User: The target is a Spo0B domain-containing protein: MNRRDIYFKMKHDFANQLQLIDTYTQLGEHEKRDRLIQSVVMSFKDEQDFLKLPLNQTIDCYIRYKIEQHKFDFAFEIGTLSSAIGLYDRRVSSIFNDVFADAGHRIEEKGLITISIFETEAAFELLFVLTGRIMDKAIHPAITEMNQNLVEYEYEINKRGV
The starting nanobody, numbered sequentially: QVQLVESGGGVVQPGRSLRLSCAASGSVDSIIAMGWYRQAPGKQRELVASIHILLGKINYADSVKGRFTISRDNSKNTMYLQMNSLKPEDTAVYYCYARVVEPDDSRFLVLFMYWGQGTQVTVSS

The two are predicted to dock like this:
Amino acid sequence: MNRRDIYFKMKHDFANQLQLIDTYTQLGEHEKRDRLIQSVVMSFKDEQDFLKLPLNQTIDCYIRYKIEQHKFDFAFEIGTLSSAIGLYDRRVSSIFNDVFADAGHRIEEKGLITISIFETEAAFELLFVLTGRIMDKAIHPAITEMNQNLVEYEYEINKRGV
Amino acid sequence: QVQLVESGGGVVQPGRSLRLSCAASGSVDSIIAMGWYRQAPGKQRELVASIHILLGKINYADSVKGRFTISRDNSKNTMYLQMNSLKPEDTAVYYCYARVVEPDDSRFLVLFMYWGQGTQVTVSS
Repeated sequence: MNRRDIYFKMKHDFANQLQLIDTYTQLGEHEKRDRLIQSVVMSFKDEQDFLKLPLNQTIDCYIRYKIEQHKFDFAFEIGTLSSAIGLYDRRVSSIFNDVFADAGHRIEEKGLITISIFETEAAFELLFVLTGRIMDKAIHPAITEMNQNLVEYEYEINKRGV
Repeated sequence: QVQLVESGGGVVQPGRSLRLSCAASGSVDSIIAMGWYRQAPGKQRELVASIHILLGKINYADSVKGRFTISRDNSKNTMYLQMNSLKPEDTAVYYCYARVVEPDDSRFLVLFMYWGQGTQVTVSS
């Protein structure tokens, strides 16, 4: 992957969103337009909350999958997190890679991975929900729920001194 | 599509409690998260609390942690915010929201955001 390809991919995705907003405006579909704008704005904020984390290796893993594969898109739900999550960067990166590789083998049509990261007093909790058409139902150690349209992966990273 | 209706706001003295409700209708099976934002006059909306529907995982803003409790009644598709030990700085319009996975017109799955109309909470000394 080179920098030129990254740049063109990002411009293309943004241009598509703007084109849809313009199309809805021209057609008088103001409710659809407003809903899409809110979704795009929230998606940028959610991704920015993730990108601000002290998780450089994990962020590199995410960007690689975002740019190089087309089987699923990403959404984030990042809770209030201390900077202590940075101590687990390699482990979080390994988890991301494991989930994204597994999810890529299960999806038939383009899907969505929703990534949630929360902190409790005792642990960091990571939840991945692959939504779409699931064609492979093989077992994976982290899967907590699976059906025709959903695969849920759960990981917990215990904090020392709990 | 999802519709959200809030209730339970009002005027209370500091130290008192209020309970907000948010009833969801429509495509409720596609909801993956629900929660509350608030907006004080002249300020941007800020997240107060959220609940991930599938696992029941809960997140709170630091400013309300230990005082507010979010919960959900799945049989009624209703979410609640119990607000204890209210302070004047909790004064705001509180908005229920839902995060919903739906296809857009391009047939891609997108995480959409739905909002209620808001309910006023006023904590006056």

Expert: Structures and binding effects here are presumably sensible estimates from a prediction model, not measurements.

User: What happens with arginine 99 to leucine plus phenylalanine 108 to leucine, both in CDR3?

Expert: Computed binding goes down, so the starting design stays. Originally, Arg99 forms a salt bridge with target Asp46, and Phe108 rests against target Lys110. The mutant cannot be placed reliably on the target, leaving its contacts and each mutation's share unknown.

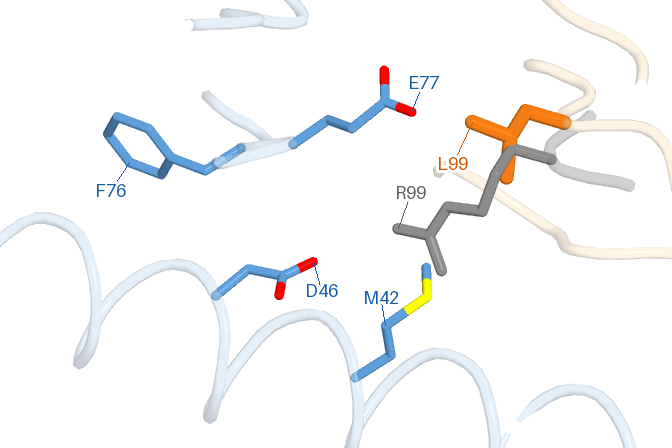
Arginine 99 to leucine near target Asp46 and Glu77, with the old side chain gray, the new orange and target residues blue. The close-ups each come from a single predicted structure, whose polar contacts are dashed; some don't hold up in repeat predictions, and the text doesn't count them.

User: And leucine 55 to arginine, in CDR2, with phenylalanine 108 to arginine?

Expert: This mutant ranks higher and becomes the running best. Leu55 touched target Leu127 and Glu152; Arg55 lies along Thr144 and Glu152 and pairs with Glu154. Arg108 makes a salt bridge to target Asp73, though it sits near the like-charged Lys110. Binder Asp104 gains contact with target Leu20, while binder Glu102 loses its bridge to Arg35. Matching acidic target residues plausibly helps, but this pair cannot show which arginine matters.

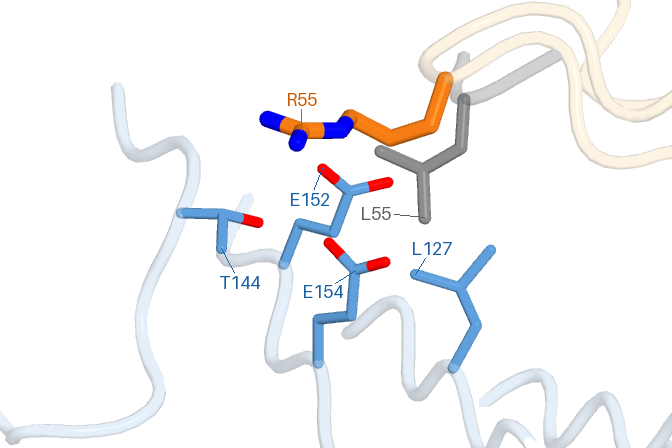
Leucine 55 to arginine, with target Leu127, Thr144, Glu152 and Glu154.

User: What about valine 110 to tryptophan, in CDR3?

Expert: The modelled interaction gets stronger, and Trp110 joins the running best. Valine only grazed target Ser39 and Leu112, whereas tryptophan reaches the helical residues Gln17, Leu36 and Val40. Its broad ring probably covers a largely nonpolar surface that valine left open. Binder Arg99 also gains a hydrogen bond to the backbone of target Phe76.

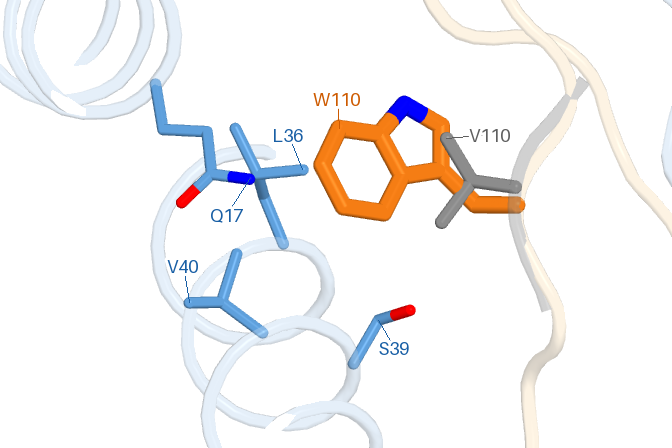
Valine 110 to tryptophan, with target Gln17, Leu36, Ser39 and Val40.

User: Arginine 55 to serine?

Expert: Computed binding holds about level, so the running best keeps arginine. Serine gives up the contact with target Thr144 and the bridge to Glu154, but retains a backbone hydrogen bond to Glu152. The arginine side chain therefore seems dispensable.

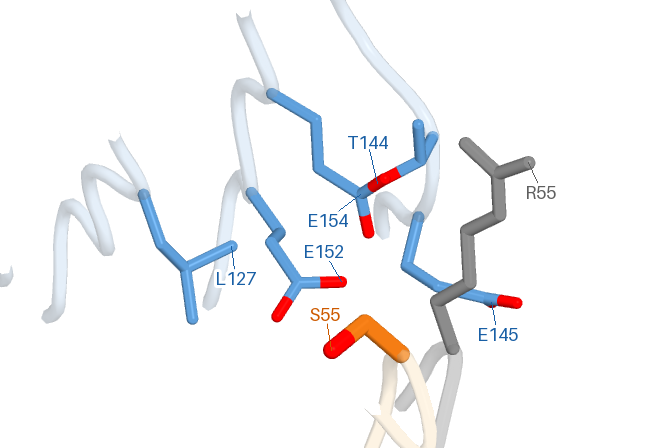
Arginine 55 to serine, with target Thr144, Glu152 and Glu154.

User: How does leucine 54 to tyrosine, in CDR2, fare?

Expert: It ranks about the same and is not kept. Both side chains lie against target Glu145 and Leu150, so the aromatic ring apparently adds nothing useful.

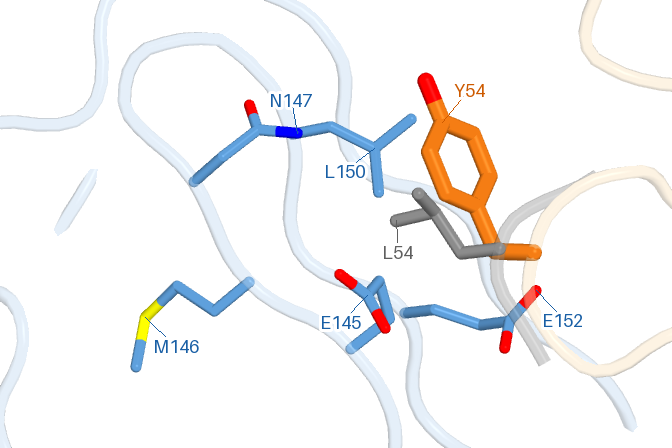
Leucine 54 to tyrosine, with target Glu145 and Leu150.

User: And arginine 55 to leucine?

Expert: The calculation disfavors it, and Arg55 stays. Leucine touches target Leu127, Glu152 and Glu154, without arginine's salt bridge or backbone hydrogen bond. Binder Leu54 also loses target Glu145, and binder Arg99 its bond to Phe76. Since serine is tolerated, lost charge is an unlikely explanation; a branched, greasy side chain may sit poorly among these glutamates.

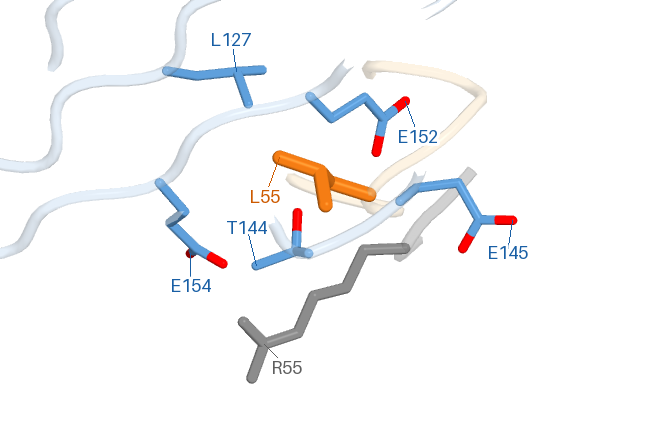
Arginine 55 to leucine, with target Leu127, Glu152 and Glu154.

User: What about isoleucine 32 to tryptophan, in CDR1, with arginine 99 to histidine?

Expert: That is a poorer predicted binder, and neither mutation is kept. Trp32 meets target Thr114 just as isoleucine did. Arg99 lay against target Glu77 and bonded to the Phe76 backbone, but the shorter histidine only brushes Glu77. Binder Leu54 and Arg55 lose contacts too, though binder Lys57 gains target Phe118. Lost reach at 99 or added bulk at 32 could be responsible.

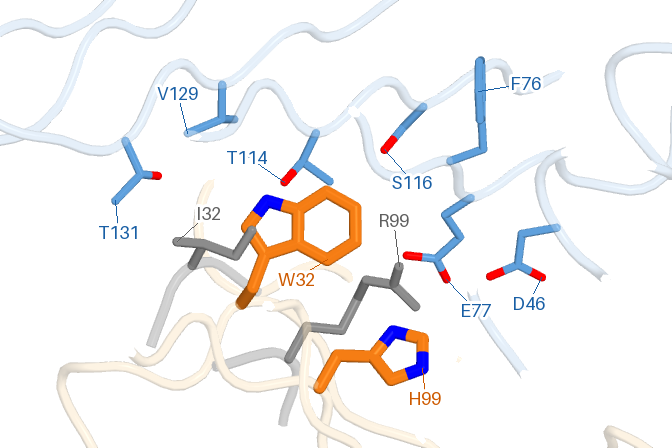
Isoleucine 32 to tryptophan and arginine 99 to histidine, with target Phe76, Glu77 and Thr114.

User: Serine 106 to threonine, in CDR3?

Expert: The ranking hardly moves, and serine stays. Serine skimmed target Lys110, while threonine leans on Leu20, and binder Trp110 adds contact with target Ser39. These additions seem to be worth little.

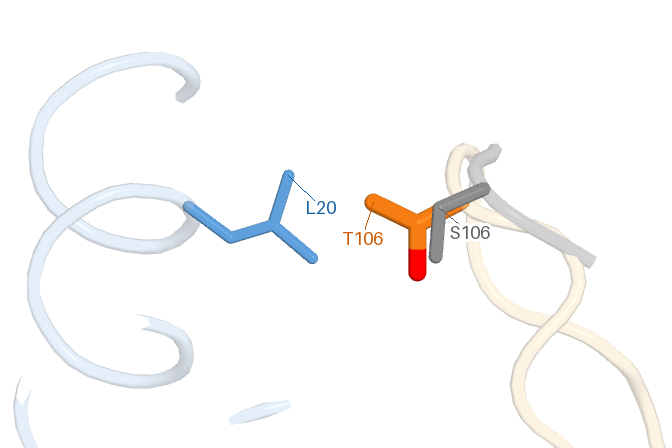
Serine 106 to threonine, with target Leu20.

User: What does leucine 54 to glycine do?

Expert: Computed binding goes up, making this mutant the running best. Leucine rested on target Glu145 and Leu150, whereas glycine makes only faint contact with Glu145 and Glu152. The contacts do not explain the gain. Glycine might let CDR2 bend in a way that neither leucine nor tyrosine allows.

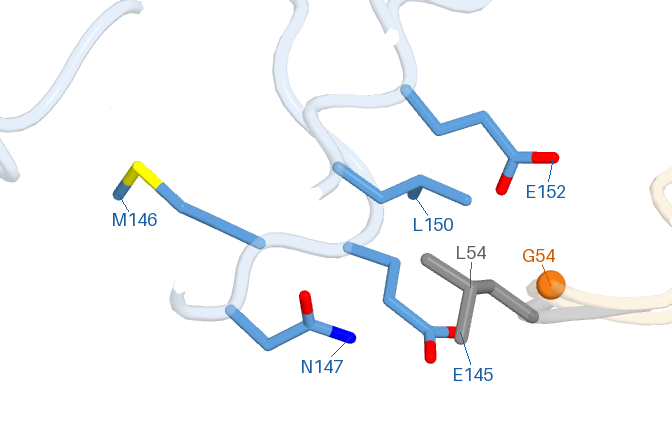
Leucine 54 to glycine, with target Glu145, Leu150 and Glu152.

User: And serine 106 to asparagine?

Expert: The modelled interaction is essentially unchanged, so the mutation is dropped. In the running best, Ser106 has a backbone hydrogen bond with target Lys110; asparagine lacks it and just grazes Leu20. As with threonine, the position seems indifferent among small polar residues.

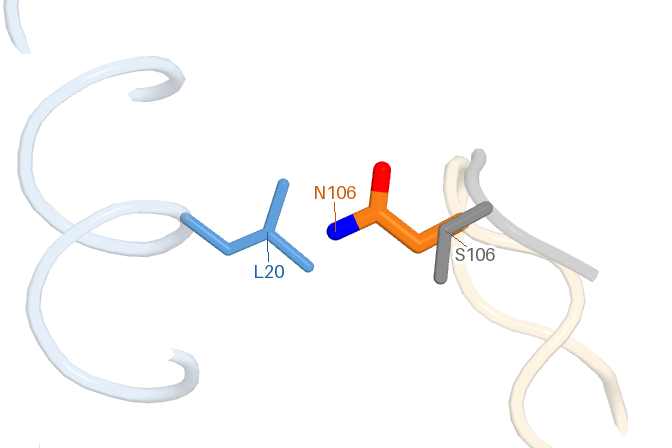
Serine 106 to asparagine, with target Leu20.

User: Arginine 108 to tyrosine?

Expert: This one ranks lower, and Arg108 remains. Arginine now bridges to target Asp13 and Asp73, while tyrosine rests on Lys110, as the original phenylalanine did. Binder Arg99 and Ser106 also lose their hydrogen bonds, and gains elsewhere, including binder His52 bonding to target Ser116, do not compensate. The aspartates appear to want a positive partner, which suggests that Arg108 contributed to the earlier double mutant's gain.

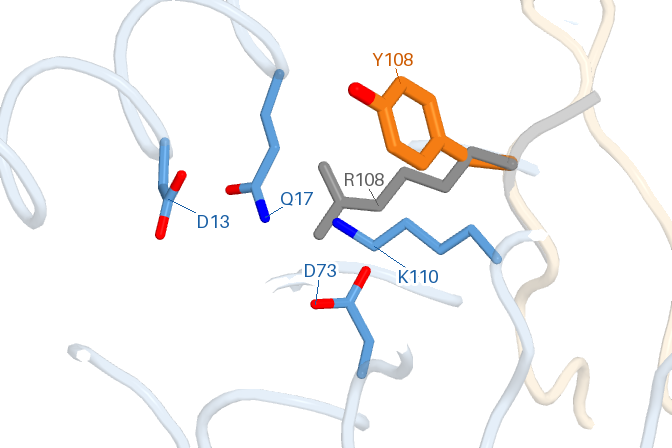
Arginine 108 to tyrosine, with target Asp13, Asp73 and Lys110.

User: What about tryptophan 110 to valine with phenylalanine 112 to valine, both in CDR3?

Expert: The modelled interaction gets far weaker, and both aromatics stay. Val110 abandons target Gln17, Leu36 and Val40, only brushing Leu112. Phe112 covered target Arg35 and Ser39, but valine retains just Arg35. Binder Asp104 and Ser106 lose contacts as well. Tryptophan's earlier gain suggests that its removal explains part of the drop; the share of Phe112 is not isolated.

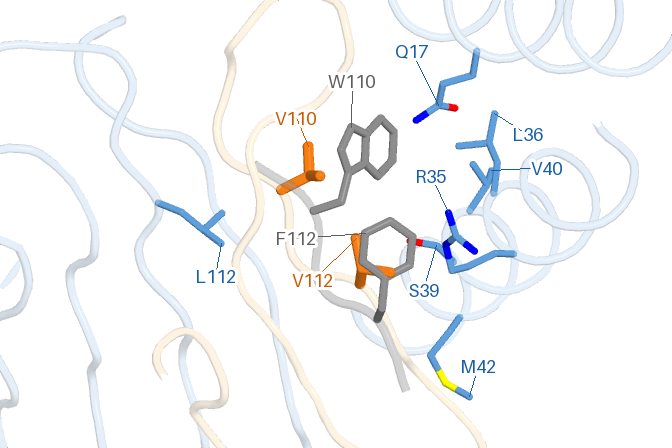
Tryptophan 110 to valine and phenylalanine 112 to valine, with target Gln17, Arg35, Leu36, Ser39 and Val40.

User: Serine 50 to glutamate, in CDR2?

Expert: The calculation has no real preference, so serine stays. Serine lightly touched target Phe118, and glutamate brings a negative charge near target Glu77. Any repulsion seems mild, or is perhaps offset by a new backbone hydrogen bond between binder Asp105 and target Tyr24.

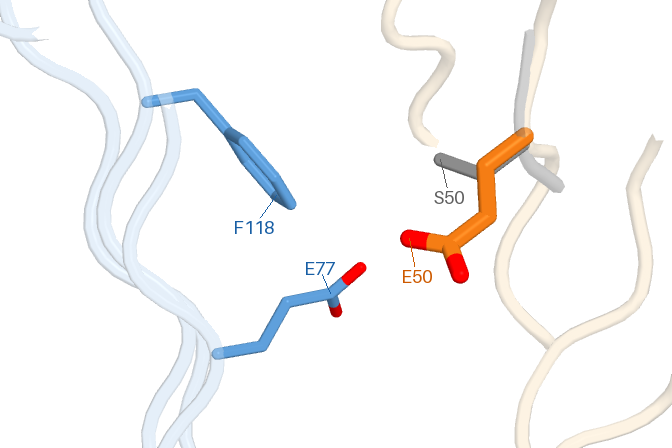
Serine 50 to glutamate, with target Glu77 and Phe118.

User: And arginine 55 to glycine?

Expert: Computed binding is about the same, leaving the running best unchanged. Glycine loses target Thr144 but keeps the backbone hydrogen bond to Glu152, and binder Gln1 gains a bond to target Glu31. Arginine, serine and glycine all make the Glu152 bond and leucine does not, so the backbone may be what counts here.

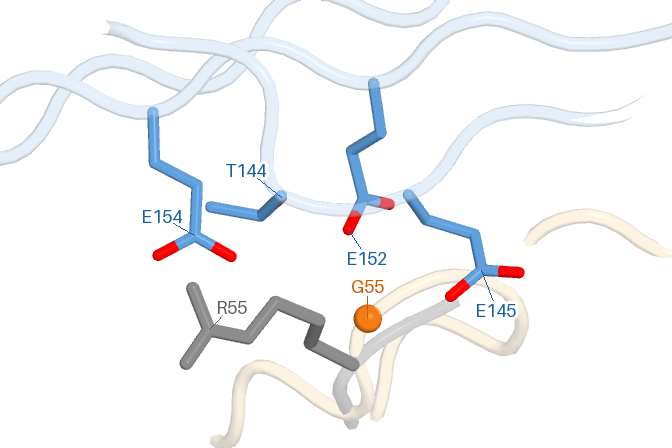
Arginine 55 to glycine, with target Thr144, Glu152 and Glu154.

User: What about glutamate 102 to aspartate, in CDR3?

Expert: The mutant is a poorer predicted binder and is not kept. Glu102 bridges to target Arg35 in the running best, while aspartate finds no stable partner. Binder Arg99 and Ser106 lose their hydrogen bonds and binder Leu111 loses target Met42, although Arg55 regains its bridge to target Glu154. Aspartate has the same charge but is one carbon shorter, so reach is probably the problem.

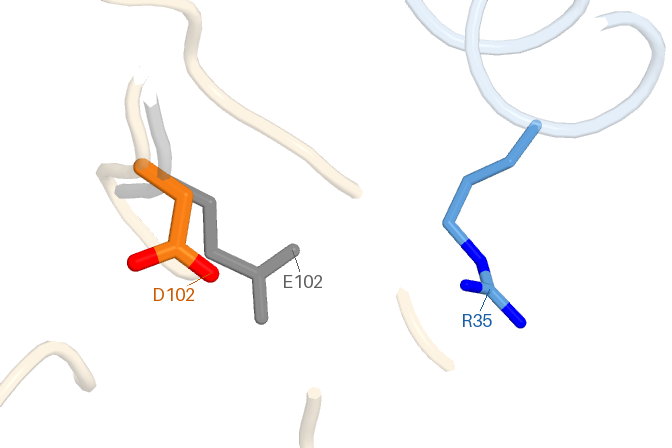
Glutamate 102 to aspartate, with target Arg35.

User: Which design ranks best overall?

Expert: The one combining leucine 54 to glycine, leucine 55 to arginine, phenylalanine 108 to arginine and valine 110 to tryptophan. It ranks far above the start, and its interface is predicted with confidence.

Its sequence is: QVQLVESGGGVVQPGRSLRLSCAASGSVDSIIAMGWYRQAPGKQRELVASIHIGRGKINYADSVKGRFTISRDNSKNTMYLQMNSLKPEDTAVYYCYARVVEPDDSRRLWLFMYWGQGTQVTVSS

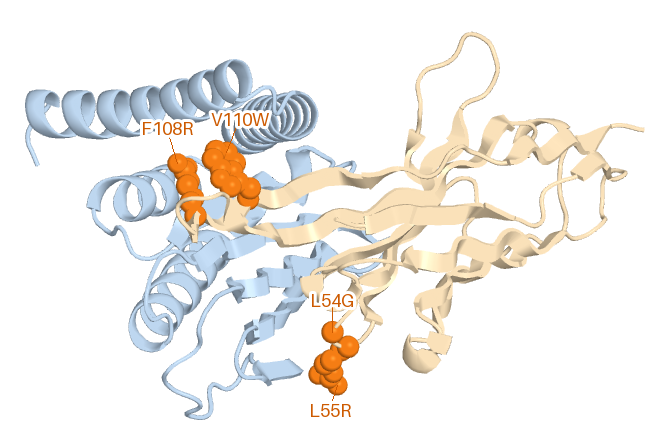
The final complex, with the target pale blue, the binder pale orange and side chains that differ from the start as orange spheres.

User: What does this target want from a binder?

Expert: The predictions favor a CDR3 that combines nonpolar bulk with well-placed charges. The clearest preferences are tryptophan at 110 against target Gln17, Leu36 and Val40, arginine at 108 for target Asp13 and Asp73, and glutamate at 102, long enough to reach target Arg35. Binder Arg99, beside target Phe76 and Glu77, and Phe112, over target Arg35 and Ser39, look worth keeping, though neither is changed alone.

In CDR2, the calculation favors glycine at 54. At 55 it accepts arginine, serine or glycine, each preserving the backbone bond to target Glu152. Binder positions 50 and 106 tolerate the polar replacements tried.

The predictions argue against leucine at 55, tyrosine at 108, aspartate at 102, and shrinking the aromatics at 110 and 112 together.